Q: The target is holo-[acyl-carrier-protein] synthase from Methylorubrum extorquens: MILGIGTDLCDIRRIESSLERFGDRFTHRVFTDGERGKCDQRAARGPSYARRFAAKEACAKALGTGMSQGVFWRDMEVVNLPSGQPTLNLTGGAREQLARMVPAGHEARLHLTLTDEPPLAQAFVIIEAVPITATS

The starting nanobody, numbered sequentially along its chain, is: DVQLVESGGGLVQAGGSLRLSCAASGFTVRNYHMYWGRQAPGKGREWVSFIVAKSGSTAYASSVKGRFTISRDNAKNTLYLQMNNLKPEDTALYYCAKLGDPGKESSKTSWGQGTQVTVSS

In silico complex, binder last:
Amino acid sequence: MILGIGTDLCDIRRIESSLERFGDRFTHRVFTDGERGKCDQRAARGPSYARRFAAKEACAKALGTGMSQGVFWRDMEVVNLPSGQPTLNLTGGAREQLARMVPAGHEARLHLTLTDEPPLAQAFVIIEAVPITATS
Amino acid sequence: DVQLVESGGGLVQAGGSLRLSCAASGFTVRNYHMYWGRQAPGKGREWVSFIVAKSGSTAYASSVKGRFTISRDNAKNTLYLQMNNLKPEDTALYYCAKLGDPGKESSKTSWGQGTQVTVSS
Repeated sequence: MILGIGTDLCDIRRIESSLERFGDRFTHRVFTDGERGKCDQRAARGPSYARRFAAKEACAKALGTGMSQGVFWRDMEVVNLPSGQPTLNLTGGAREQLARMVPAGHEARLHLTLTDEPPLAQAFVIIEAVPITATS
Repeated sequence: DVQLVESGGGLVQAGGSLRLSCAASGFTVRNYHMYWGRQAPGKGREWVSFIVAKSGSTAYASSVKGRFTISRDNAKNTLYLQMNNLKPEDTALYYCAKLGDPGKESSKTSWGQGTQVTVSS
């Protein structure tokens, strides 16, 4: 079953302006060390940061809280699986909120999709509850 | 090549029903997150109904919940939207979308050309 869905469009140009104007103050406030490491290695780091910014907004919408109720930017980390697939790692208040949403006998499965459609970056976050089964 | 071809739109009176179809080629519908979206004249795109890759879990926008049903037929590689109790505010161009390749950091969403749904009072 789907527990929540969120989508967000982020103007890459606004992220690029924030990077130019605020630099590390912006990136350290919003992004984890892992995320900054990934984004800063790219030739065009603006789109990479914008995708992650949109992902965090979309995730907060899927949690039903927005950036409130103890859900903070750095608690929603975009990570890549060995396959290269992006997903979200939730900690702190975001993890606690996710746990409150999941019915007994179920576990959460997060799906993240990132798209660049310049000048916008887009993210979709789907929170799915799947049955915990030892036999399946 | 990825192709999405919508059909089943038309003119219908308020309270009526339509079933939209999205014939897909170039990919297996079961393996991707897919959704129906719509765009009313002079407005932005909005998602309407969503289906999760493989599991087939579904979600609906609040404006259509209880009236619309998304489904897929994996044998026909086709996505459907059953629309019941249609209202004038449901008038829009309806399109199906395939979200990007799950193995990539970023990939393009693919859309069909859409099918027009017009609901008269």

A: All structures here are computed, and each swap's effect is inferred from predictions rather than measured.

Q: What happens with S to Q at position 106 and S to I at position 107 of the binder?

A: The result is a predicted loss. In the starting CDR3 loop, S106 hydrogen-bonds to the backbone of target D116, and S107 pairs backbone to backbone with target L114. The variant has no reliable pose, so the idea that larger side chains disturb this close fit is only an inference.

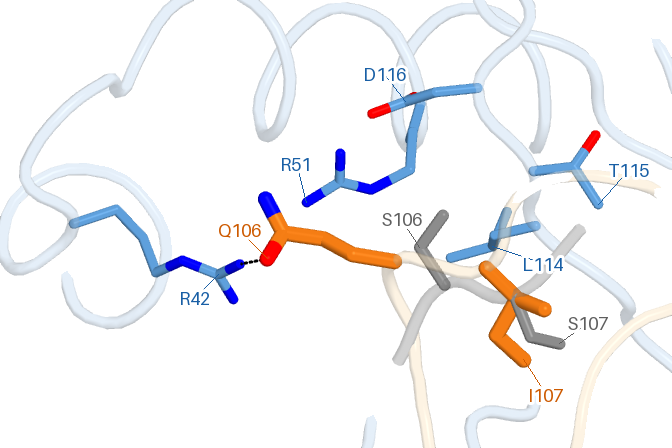
S to Q at position 106 and S to I at position 107, with old side chains gray, new ones orange, and target residues including R51, L114 and D116 blue. Each close-up shows one of several predicted models, with close polar atoms joined by dashes; only those that persist from model to model count as bonds in the text.

Q: What about E to A at position 105 with T to I at position 109?

A: This pair gives a predicted loss. In CDR3, E105 forms salt bridges with target R42, R51 and R52, which alanine cannot make. Binder position 109 trades a hydrogen bond to target T115 for packing against F124. Either lost polar interaction could be responsible.

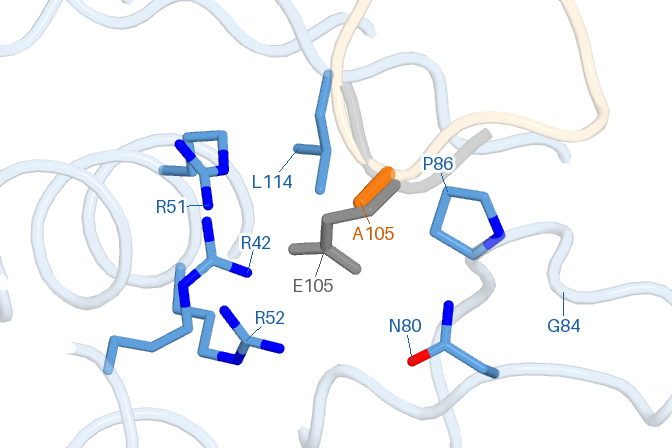
E to A at position 105, with target R42, R51, R52 and N80.

Q: And K to N at position 54 with S to G at position 107?

A: A predicted loss follows, and the variant cannot be placed with confidence. K54 in CDR2 has no consistent target contact, whereas the backbone of binder S107 bonds to target L114 and T115. Glycine may loosen that stretch, though the pairing leaves the cause open.

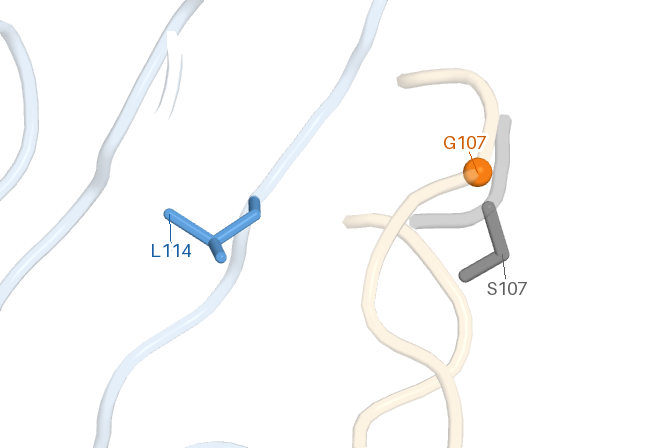
S to G at position 107, beside target L114.

Q: How does V to H at position 52 fare?

A: It comes out as a predicted loss. V52 in CDR2 rests against target I2 and H111. Histidine keeps I2 and hydrogen-bonds to target E128, but leaves H111, while binder S55 loses its own bond to E128. A polar ring may suit this partly hydrophobic spot less well.

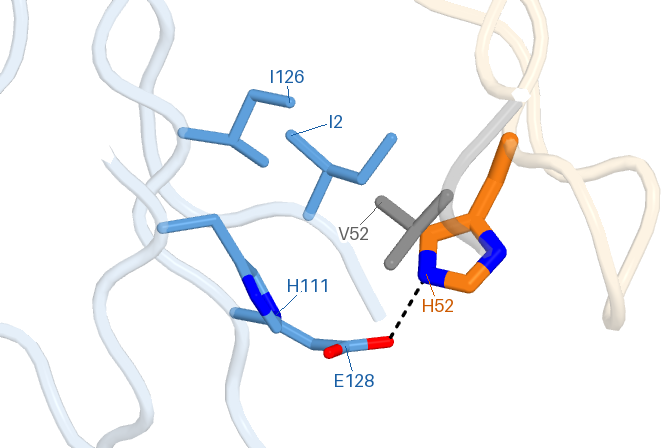
V to H at position 52, with target I2, H111, I126 and E128.

Q: What comes of F to V at position 50 and P to Y at position 102?

A: There is a slight predicted loss. F50 in CDR2 covers I5, F124 and I126 on the target's strands, and the smaller valine reaches only I5. In CDR3, Y102 adds packing and a hydrogen bond with target Q85, which may partly compensate.

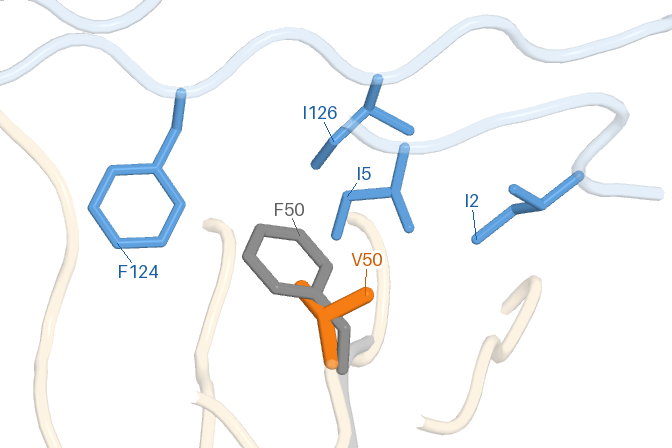
F to V at position 50, with target I2, I5, F124 and I126.

Q: What does S to A at position 57 do?

A: The prediction is essentially unchanged, and the swap is not kept. S57 in CDR2 hydrogen-bonds to target E128 and the backbone of M1, while alanine simply lies against M1. Those hydrogen bonds therefore appear dispensable.

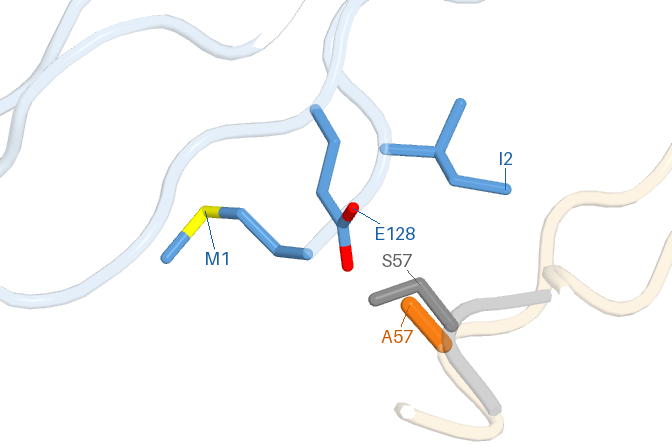
S to A at position 57, with target M1, I2 and E128.

Q: And E to Y at position 105?

A: That is a predicted loss. Tyrosine removes the negative charge that pairs with target R42, R51 and R52, and adds a bulky ring. No dependable pose emerges, so its contacts are unknown, but this single swap suggests that the glutamate matters.

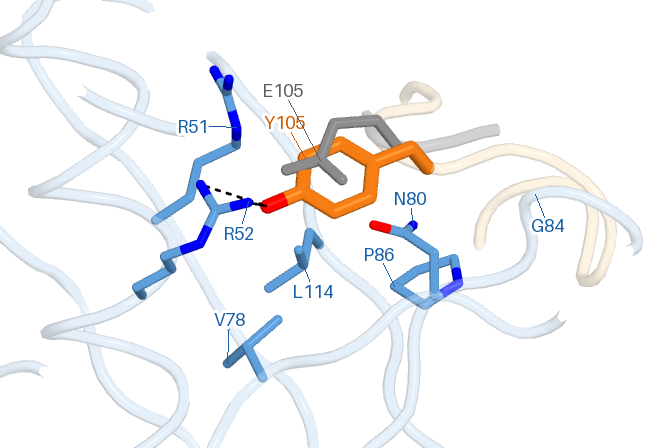
E to Y at position 105, with target R51, R52, N80 and L114.

Q: How about A to I at position 59 with G to S at position 100?

A: Together they bring a predicted loss. I59 in CDR2 reaches target I5 as well as I2, and S100 in CDR3 turns a faint contact with target T113 into a hydrogen bond. Some contacts disappear elsewhere, including binder E105's bond to target N80, but the changes do not clearly explain the result.

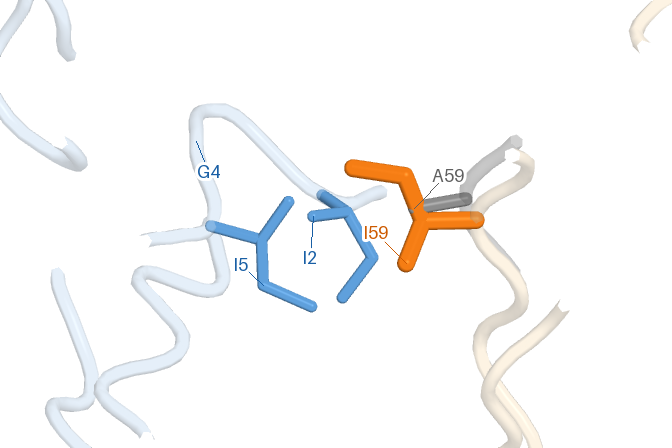
A to I at position 59, with target I2, G4 and I5.

Q: What follows from H to F at position 33 and T to W at position 58?

A: The variant shows a predicted loss and has no trustworthy pose. H33 in CDR1 hydrogen-bonds to target H111, which a phenylalanine side chain cannot do. T58 in CDR2 only grazes target I2, and tryptophan adds considerable bulk there. Neither swap can be singled out.

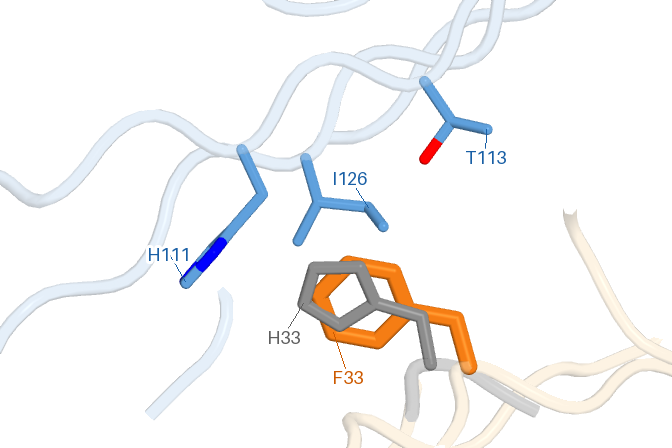
H to F at position 33, with target H111, T113 and I126.

Q: What is the effect of G to N at position 103?

A: It is about neutral in the prediction, so the parent sequence stays. G103 in CDR3 skims target S83, G84 and Q85. Asparagine brings a backbone-to-backbone hydrogen bond with Q85, showing that an added bond need not improve a design.

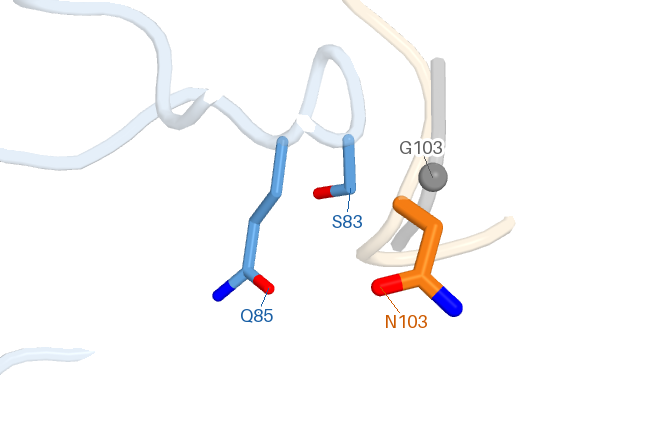
G to N at position 103, with target S83 and Q85.

Q: And S to A at position 57 combined with E to A at position 105?

A: The combination is a predicted loss. Binder A57 still lies against target M1 and I2, but A105 gives up the arginine salt bridges and the hydrogen bond to target N80. Since the swap at 57 is neutral alone, the missing glutamate is the likelier cause.

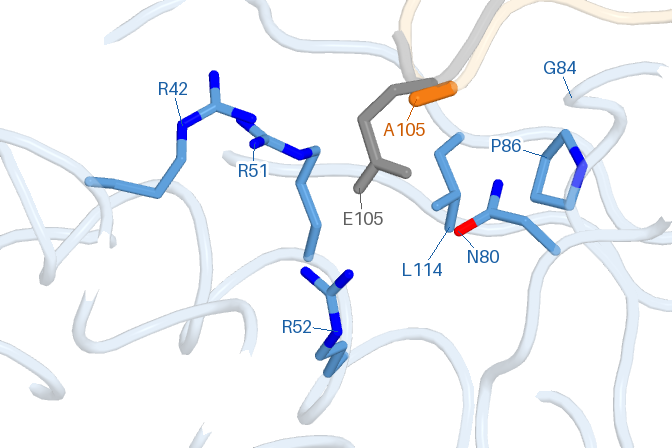
E to A at position 105, with target R42, R51, R52 and N80.

Q: What about N to D at position 31 with G to Y at position 103?

A: The prediction stays roughly level, and neither swap is carried forward. Position 31 in CDR1 makes no lasting target contact with either residue. Binder Y103 settles against target S83 and Q85, but binder S107 loses its backbone pairing with target L114, so the effects may cancel.

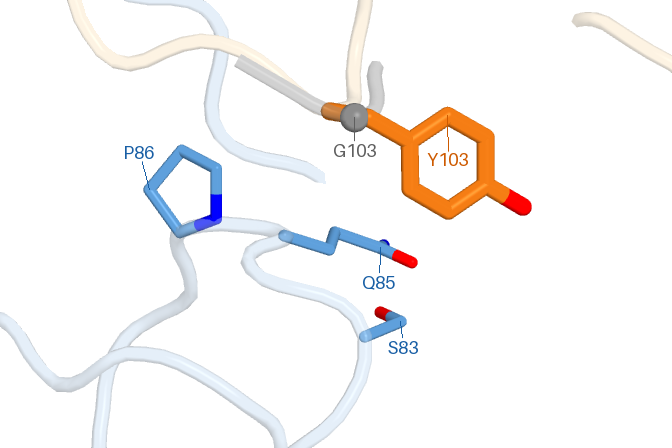
G to Y at position 103, with target S83, Q85 and P86.

Q: How do V to K at position 52 and E to T at position 105 turn out?

A: They produce a predicted loss. Binder K52 exchanges valine's packing for a salt bridge with target E128. T105 sits against target G84, Q85 and P86, without the glutamate's links to the arginines. The new charge pair apparently cannot make up for what is removed.

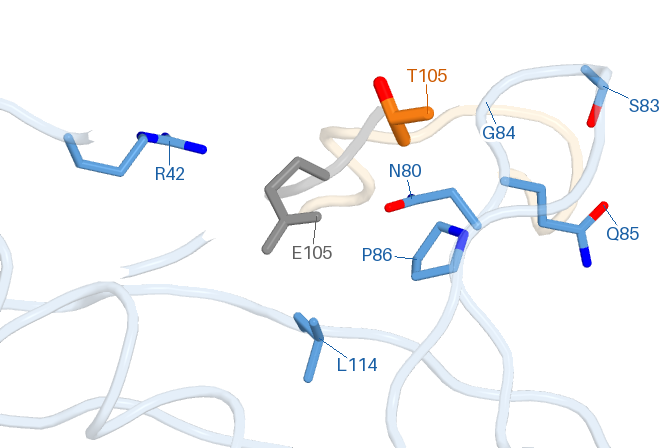
E to T at position 105, with target R42, G84, Q85 and P86.

Q: What about V to M at position 52 with K to A at position 104?

A: This is a large predicted gain, and the variant becomes the parent sequence. Binder M52 keeps valine's contact with target I2 and lies along E128 instead of H111, while binder F50 now reaches I2 too. In CDR3, position 104 hardly meets the target before or after.

Methionine's flexible, nonpolar chain may fit better than histidine or lysine, and removing K104 may help a loop that faces target arginines, but neither swap is isolated. Binder S55 loses its bond to target E128 just as in the H52 and K52 variants, so that bond is unlikely to explain their losses.

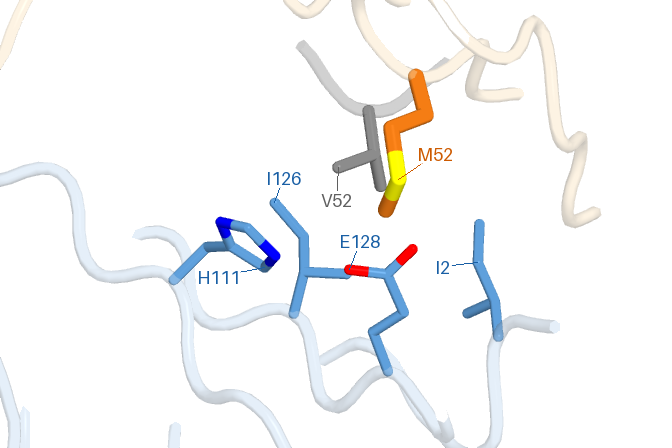
V to M at position 52, with target I2, H111, I126 and E128.

Q: What happens with Y to F at position 35 and F to W at position 50?

A: Against the new parent sequence, the predicted loss is large. F35 in CDR1 still meets target F124, and binder W50 keeps target I5, F124 and I126 but drops I2. Farther away, binder T109 and W111 lose their contacts with target T115 and E117. The larger ring or the missing hydroxyl may shift how the binder sits.

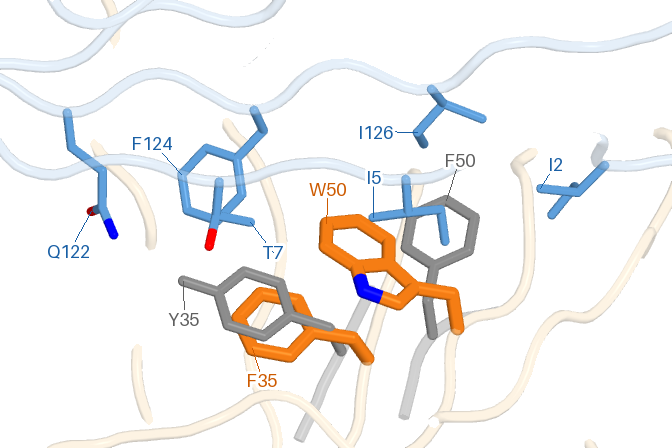
F to W at position 50 and Y to F at position 35, with target I2, I5, F124 and I126.

Q: And L to I at position 99 with G to P at position 103?

A: These CDR3 swaps also give a large predicted loss. I99 keeps leucine's contact with target F124 and adds T113, P103 stays at the margin, and binder T109 loses its packing against target T115. The contacts explain little here. A branched isoleucine or rigid proline might restrict the loop's shape.

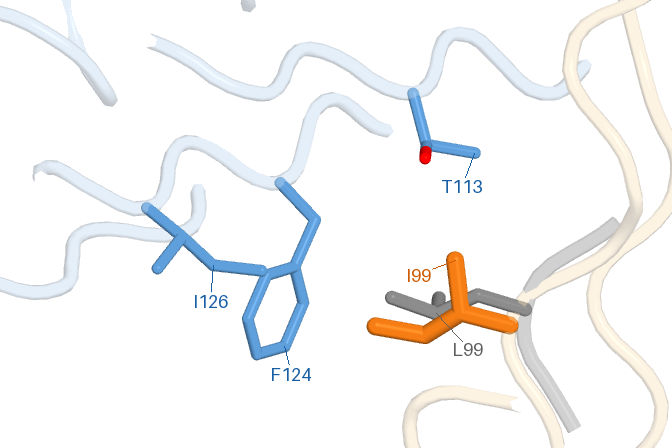
L to I at position 99, with target T113, F124 and I126.

Q: What does Y to H at position 32 do?

A: It yields a predicted gain and joins the parent sequence. Neither tyrosine nor histidine at this CDR1 position holds a steady contact with the target, so contacts do not account for it. An indirect effect on loop shape is possible.

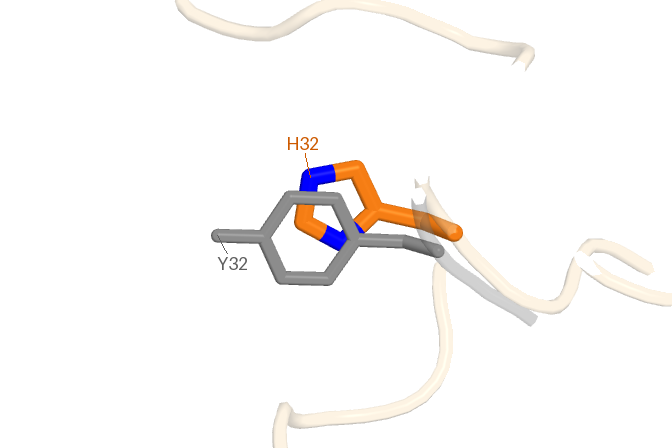
Y to H at position 32, with no target residue close enough to draw.

Q: How does E to Y at position 105 fare in this parent sequence?

A: Once more it is a predicted loss. Binder E105 forms salt bridges with target R51 and R52, whereas tyrosine finds no stable partner. Binder S107 also loses its backbone bonds to target L114 and T115, suggesting that the glutamate helps hold the neighboring stretch of CDR3 in place.

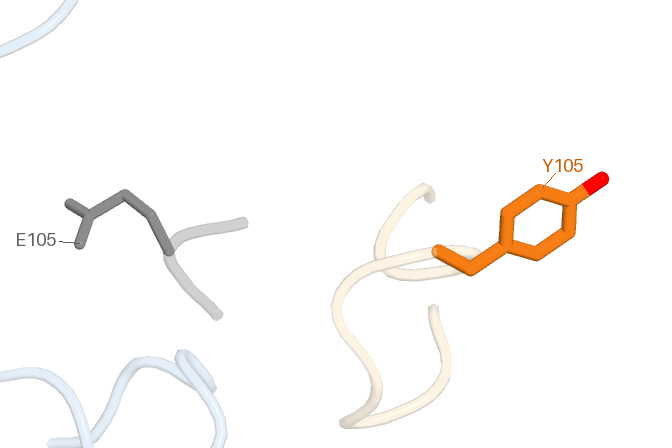
E to Y at position 105, with the old binder laid onto the new pose and no target residue close enough to draw.

Q: What about T to L at position 58 with A to T at position 104?

A: A slight predicted gain results, and both swaps are kept. Each position only brushes the target before and after, 58 near I2 and 104 near G84 and P86. Binder E105 gains packing against target P86 and L114 while losing it against R42, and binder S107 adds a hydrogen bond to the L114 backbone. CDR3 may be seated a little better, though neither swap can take the credit alone.

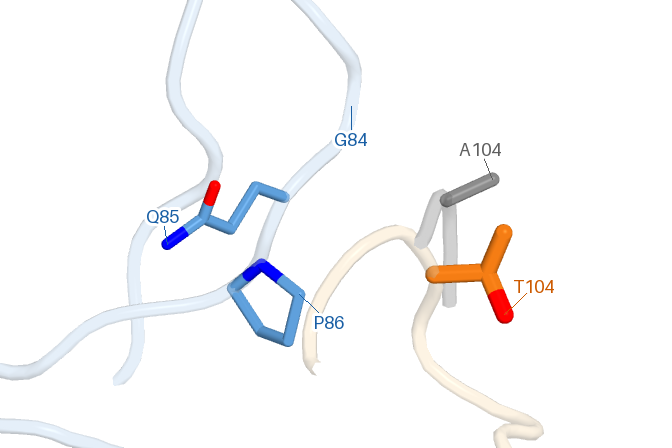
A to T at position 104, with target G84, Q85 and P86.

Q: Which design comes out best overall?

A: The best is the variant just described: DVQLVESGGGLVQAGGSLRLSCAASGFTVRNHHMYWGRQAPGKGREWVSFIMAKSGSLAYASSVKGRFTISRDNAKNTLYLQMNNLKPEDTALYYCAKLGDPGTESSKTSWGQGTQVTVSS

Relative to the start, it carries Y to H at position 32, V to M at position 52, T to L at position 58 and K to T at position 104. Together they give a large predicted gain, with a confidently modelled interface.

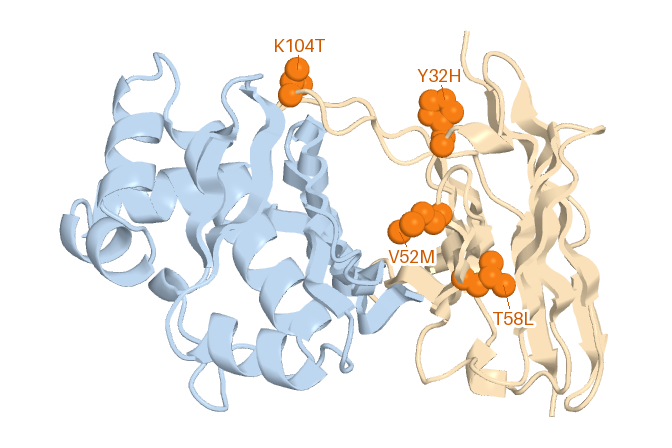
The whole final complex, with the target pale blue, the binder pale orange and side chains that differ from the start as orange spheres.

Q: What does this target want from a binder?

A: The predictions favor aromatic and nonpolar side chains over the target's strand residues I2, I5, F124 and I126. The binder covers them with H33, Y35, framework W47, F50, M52, A59 and L99. They also favor glutamate at binder position 105, facing target R42, R51 and R52, since every variant that replaces it fares worse. Nearby, small polar residues at binder positions 106, 107 and 109 appear to suit the target strand from L114 to D116, and framework W111 rests against target E117.

Binder position 57 tolerates alanine, and 103 tolerates asparagine or tyrosine. The predicted gains come with histidine at 32 and, in paired swaps, methionine at 52, leucine at 58 and a small uncharged residue at 104. The predictions argue against histidine at 52. With less certainty, because the swaps come in pairs, they also disfavor lysine at 52, resizing F50, replacing S107, and combining isoleucine at 99 with proline at 103. Preserving the hydrophobic cover and the charged CDR3 anchor appears to matter more than adding hydrogen bonds around the edge.